Substitutions in a nanobody against a bacterial DUF3224 protein

The target was a bacterial DUF3224 domain-containing protein: MSVRTMAILTIFCLSTWLTASAESGKETNMNTAQSQTEPRTRAKAKITVQNSEAKPYDQTVSPALVEIRLSETFTGGIDGESPVRALQVLRDDKSACLVSAQRFSGKLGGRQGTFVLQGSETVENGKIKATWFVIPGSGTSDLSGLRGEGGFDGDFGKGSDGWLDYWFE

The starting nanobody, numbered sequentially along its chain, was: EVQLVESGGGLVKPGGSLRLSCAASGFTLSKYLSFWFRQAPGKEREFVSAINTDGSTYYADSVKGRFTISRDNAKNSLYLQMNSLRAEDTAVYYCVTLIVQHKYGVAYWGQGTLVTVSS

The predicted pose of the binder on its target:
Amino acid sequence: MSVRTMAILTIFCLSTWLTASAESGKETNMNTAQSQTEPRTRAKAKITVQNSEAKPYDQTVSPALVEIRLSETFTGGIDGESPVRALQVLRDDKSACLVSAQRFSGKLGGRQGTFVLQGSETVENGKIKATWFVIPGSGTSDLSGLRGEGGFDGDFGKGSDGWLDYWFE
Amino acid sequence: EVQLVESGGGLVKPGGSLRLSCAASGFTLSKYLSFWFRQAPGKEREFVSAINTDGSTYYADSVKGRFTISRDNAKNSLYLQMNSLRAEDTAVYYCVTLIVQHKYGVAYWGQGTLVTVSS
């Protein structure tokens, strides 16, 4: 006698400490204190996943911990390729919480270069909520000085639409 | 439409052998990390074995040397060969695949198949 049981576990991921709010300079008239008010340009992209792979790195007890490796192709105002590494707790429901790092290579708003994104992602009840930001100092070539923050939203099983609100120092 | 269906469980004496099968449908099994987990009555689910896309395999210490995970890509199926079975191997065994989409994986679980090791 088989019983179909999907254990539904509500998981709350704490990502409130992850923001581009690393600036703490409320000191006036300094260059750093004014970066938060600069005009921002929004770039959008369709994101597709390729060559996904997961590797357990702690499976001595349940739940197992896995590293996910994949490549993302960005098409649109962000246009290029990005290998990704992410860390996830394997659970027996469809919720997810993970952190990731990835280097993007290609064009952002027509400027050629590379940069690094750090991200966090939650999935609850089929709804995806992700945030990411450009690691300060990671931009190269025409993207030197790049700053930015953004994310993507979507329903699990649909394509991803992402954005980056960016500016230059 | 993702389905994982385990079979091959049953009653076996200590020291015996059993082969579990997991038929996958709705996706290509070899593209993702797959696992066997088990849950004994009154206990938490525990990791048994895993096989990655490149064929690398992983085992819990309690089963190492006795159990072998394998995959048949033509049949889209995962297997667990269990030898030298012990009473403590009694559990419901689950086939699990982590299907990665976007930046994260979603674990899909089969219904489970019961293995009872008893004198």

All structures and effects on binding described here were predicted by computer, and none was measured in an experiment.

The first step, Q101S/H102N, altered the binder's CDR3 loop. Q101 had touched target F156 and G157, while H102 had rested against target I128 and G159 and hydrogen-bonded to S160 and the K158 backbone. Predicted binding was far stronger, and the variant became the incumbent, the design on which further substitutions were made. S101 still touched target F156. N102 kept the bond to target S160 and added bonds to the backbone of D155, G157 and G159. A compact amide probably suited this loop's exposed peptide groups, although this step alone could not separate the two substitutions.

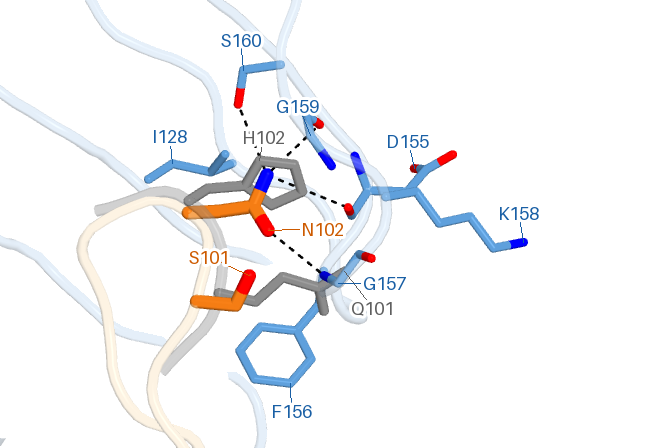
Q101S/H102N beside target I128 and D155 to S160, with old side chains in gray, new ones in orange and target residues in blue. Each close-up shows one of several predicted models, with close polar atoms joined by dashes; a bond that most other predictions lack is treated as absent in the text.

Y58N/N102R replaced a CDR2 tyrosine lying against target P56, along with the asparagine bonded to the target loop. The variant came out far behind in the prediction and could not be placed reliably on the target. Arginine may have been too long to reproduce the asparagine's bonds, though the tyrosine's loss could also have mattered.

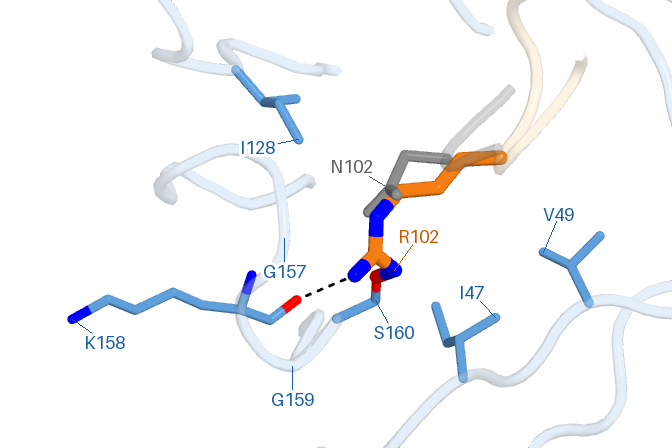
N102R near target V49, I128 and G157 to S160.

In F35R/G105Q, the original CDR1 phenylalanine had touched target L90, and the CDR3 glycine had hydrogen-bonded through its backbone to target Q88. The predicted effect was strongly negative, and no dependable arrangement of the complex emerged. A charge beside leucine and crowding at the former glycine were both plausible causes.

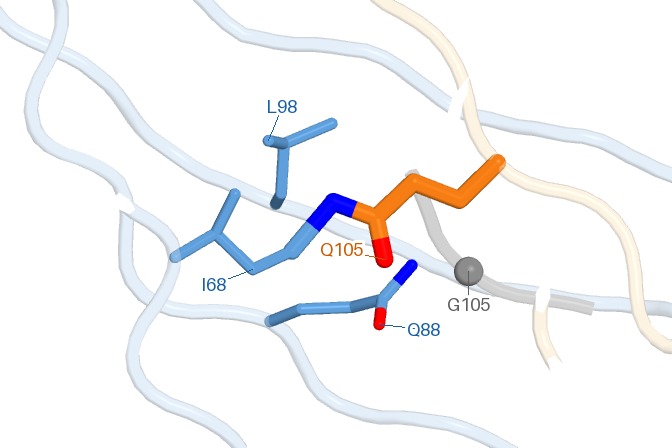
G105Q with target I68, Q88 and L98.

Y58F/N102P returned to the tyrosine on target P56 and the loop-binding asparagine. Predicted affinity was much lower than the incumbent's, with the binding geometry left uncertain. Proline was the likelier cause, since it lacks a side-chain amide and constrains the backbone, whereas phenylalanine preserves the ring of tyrosine.

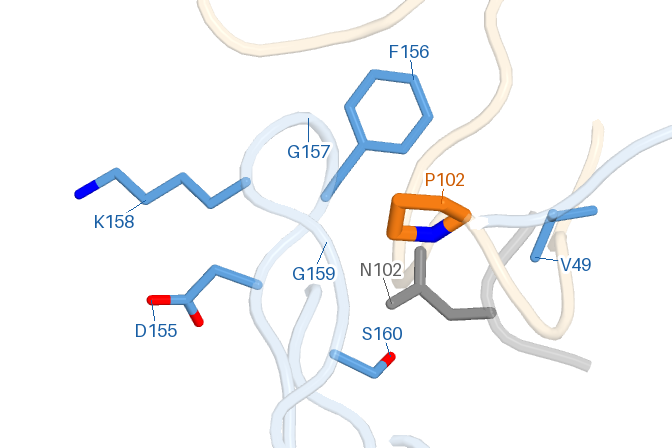
N102P beside target V49 and D155 to S160.

S101Q restored the starting glutamine in place of the serine touching target F156. Predicted binding was essentially unchanged, so the incumbent kept serine. Q101 reached both F156 and G157 on the target. Because either residue served here, the gain in the first step appeared to belong to H102N.

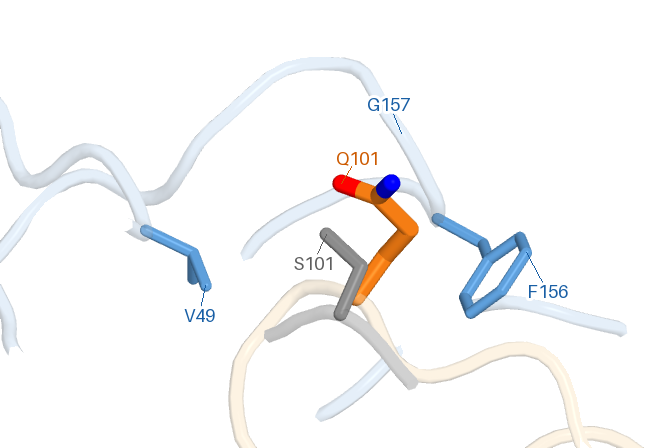
S101Q with target V49, F156 and G157.

L33Q/S101Y changed a CDR1 leucine that contacted target A54 and P56, together with the serine beside target F156. This variant was predicted to bind far worse, and its position on the target was unresolved. Glutamine may have matched the nonpolar patch poorly, or tyrosine may have crowded the target loop.

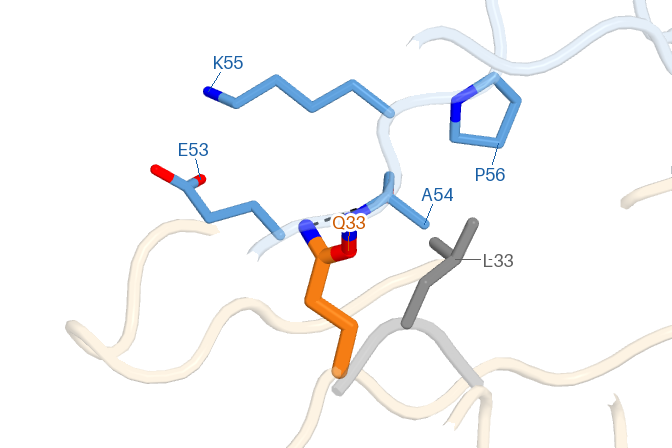
L33Q alongside target E53, A54, K55 and P56.

F35Y added a hydroxyl to the ring that touched target L90. It came out about level in the prediction and was not retained. Y35 hydrogen-bonded to target Q59 instead, apparently trading a nonpolar contact for a polar one of similar worth.

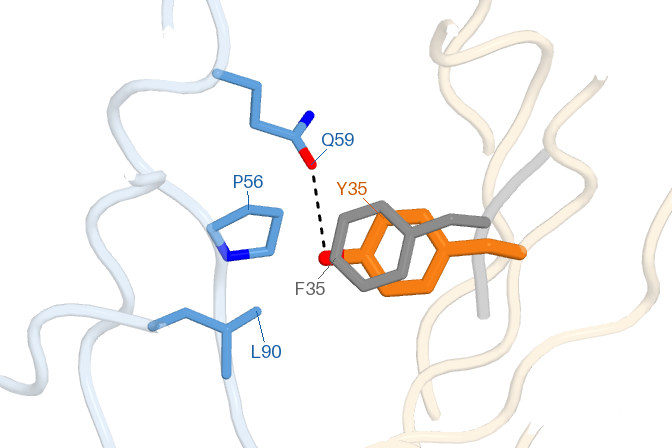
F35Y with target P56, Q59 and L90.

V100Q/G105H replaced a CDR3 valine seated against target S52 and I68, and the glycine bonded to target Q88. Predicted binding was much weaker, and no trustworthy set of contacts could be assigned. Both new residues were larger, so a shortage of room against the target's strands was a reasonable guess.

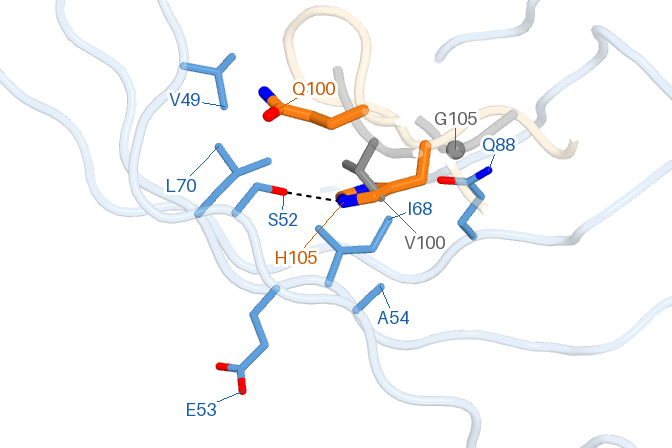
V100Q/G105H among target S52, A54, I68, L70 and Q88.

Y58T removed the aromatic ring that lay on target P56. The predicted effect was neutral, and the incumbent stood. T58 hydrogen-bonded to target Q59, and binder D54 gained a salt bridge to target K55. The ring thus seemed replaceable, which cast more suspicion on position 102 in the earlier paired losses.

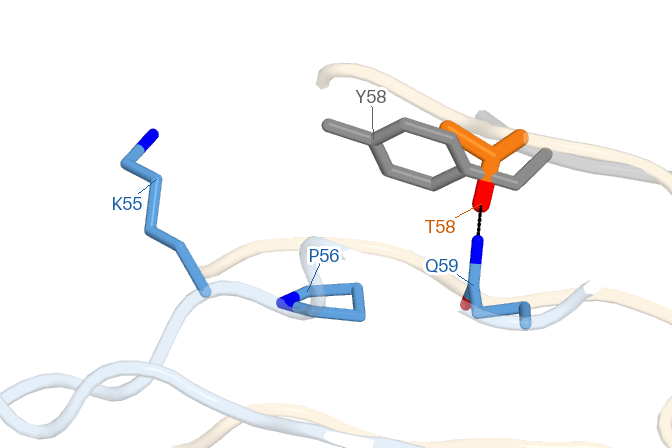
Y58T with target K55, P56 and Q59.

G105S/V106P altered the glycine bonded to target Q88 and the neighboring valine, which touched target F156. The pair fell far behind in the prediction, without a credible bound structure. Proline might have distorted CDR3, or serine's hydroxyl might have been poorly accommodated.

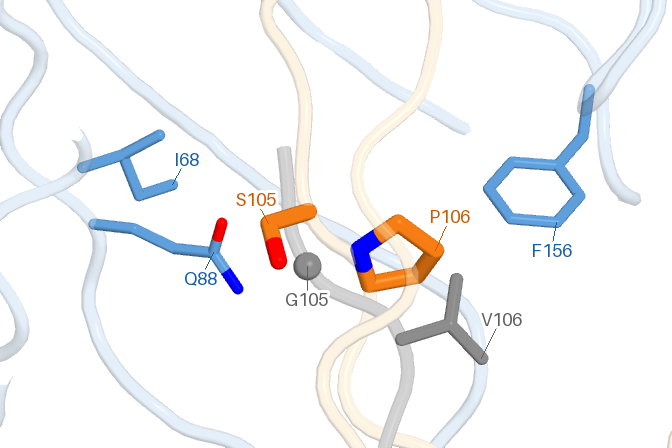
G105S/V106P near target I68, Q88 and F156.

G105A added only a methyl group at the position whose backbone bonded to target Q88. Predicted affinity was higher, and this variant became the incumbent. The backbone bond survived. Binder L98 and V100 gained contact with target A54, and binder K103 settled against target E72, while binder F35, F47 and T53 lost interactions with target L90, Q59 and E53, respectively. Alanine may have steadied CDR3 by limiting its flexibility with little added bulk. The larger residues tried here had all come with a second substitution, so a size limit remained an inference.

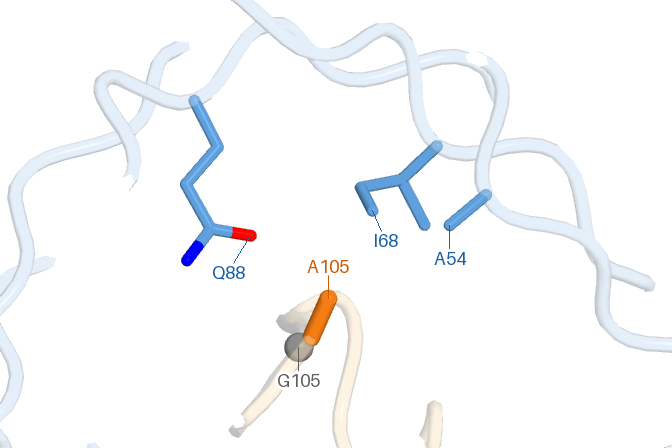
G105A with target A54, I68 and Q88.

L98E/V100T put polar groups on two CDR3 residues that both touched target A54, the valine also reaching target S52. The variant was predicted to bind worse and was set aside. Neither new residue held a consistent contact, and the nanobody shifted. Binder V2 now met target F156, but binder N102 lost its bonds to the target backbone at D155 and G157. The nonpolar pair had probably helped to hold CDR3 in register.

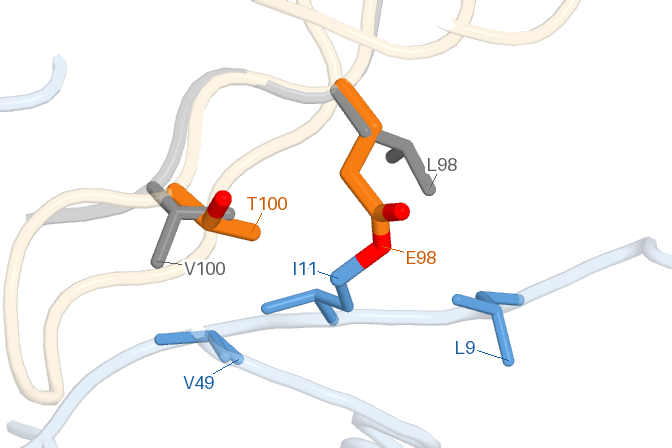
L98E/V100T with target L9, I11 and V49, the old binder superimposed on the new pose.

Y104F removed the hydroxyl from a CDR3 tyrosine nestled among target L98, V123, I128 and F156. The predicted effect was negative, so tyrosine stayed. F104 kept all those neighbors and added target A96, which left the loss unexplained by its contacts. The hydroxyl may have helped to orient the ring.

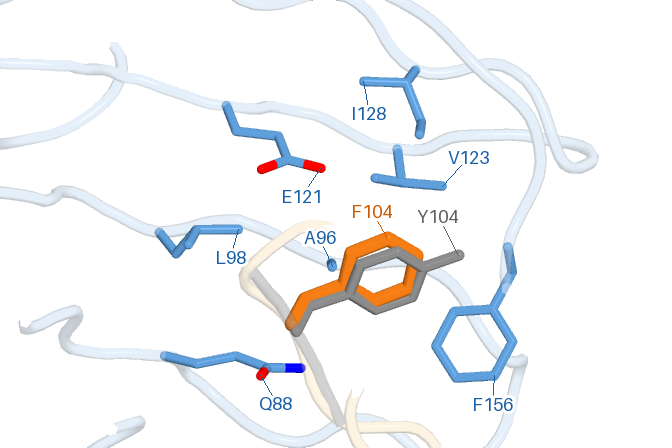
Y104F among target A96, L98, V123, I128 and F156.

Y104M offered the same hydrophobic cluster a flexible chain in place of the ring. Predicted binding was far weaker than the incumbent's. M104 touched target A96, E121 and V123 but no longer reached L98, I128 or F156, and binder N102 lost its bond to target D155. Since phenylalanine had cost less, a broad, rigid ring seemed important for spanning this site.

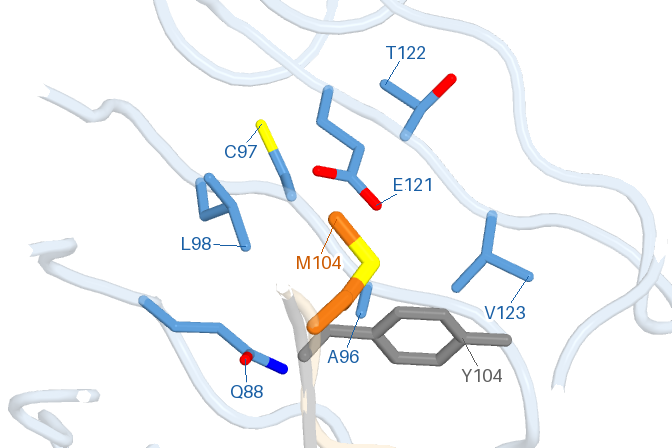
Y104M among target A96, L98, E121 and V123.

L33A/N52Y shortened the leucine touching target P56 and enlarged a CDR2 asparagine that had no persistent contact in the incumbent. The variant came out ahead in the prediction and was adopted. A33 touched target E53, and Y52 lay against target E53 and K55. Binder T53 gained hydrogen bonds to target E53 and binder F35 met target P56, while binder K103 packed less closely against target E72 and S100. The smaller residue may have made room for the ring to lie along the target's long charged side chains, but neither substitution was tested alone.

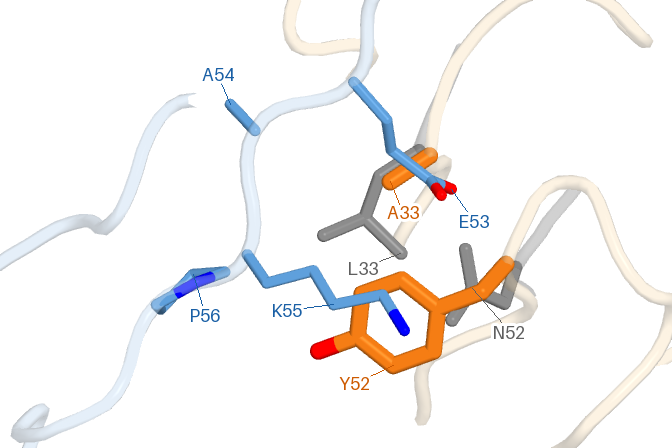
L33A/N52Y alongside target E53, A54, K55 and P56.

The best design overall therefore carried L33A/N52Y/Q101S/H102N/G105A. It was predicted to bind far better than the start, with moderate confidence in the modelled interface.

Its sequence was: EVQLVESGGGLVKPGGSLRLSCAASGFTLSKYASFWFRQAPGKEREFVSAIYTDGSTYYADSVKGRFTISRDNAKNSLYLQMNSLRAEDTAVYYCVTLIVSNKYAVAYWGQGTLVTVSS

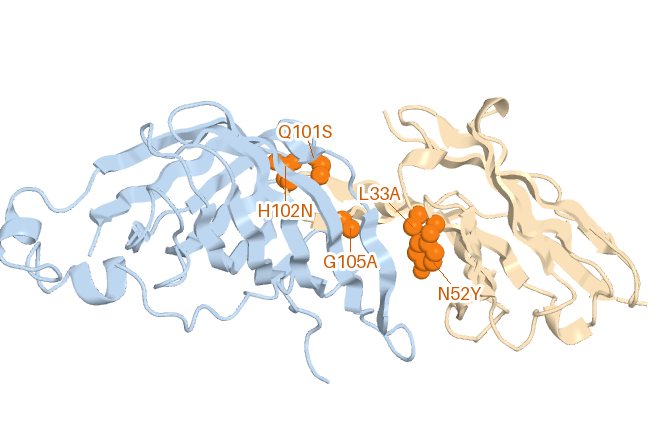
The whole final complex, with the target in pale blue, the binder in pale orange and side chains that differ from the start as orange spheres.

Against this target, the predictions favored an interface carried mainly by the binder's CDR3. They preferred asparagine at 102, bonding to the target segment from D155 to S160, and tyrosine at 104, spanning target L98, V123, I128 and F156. Alanine was favored over glycine at 105, and nonpolar side chains over the polar pair tried at 98 and 100. Binder K103, never varied, kept a salt bridge to target E72 and a hydrogen bond to target Q102. Outside CDR3, a small residue at 33 paired with tyrosine at 52 suited the target strand from E53 to P56.

Binder positions 35, 58 and 101 tolerated tyrosine, threonine and glutamine, respectively, without predicted gain. The predictions argued against replacing binder Y104, especially with the nonaromatic methionine. On the less direct evidence of paired substitutions, they also discouraged arginine or proline at 102, bulk at 105 and proline at 106.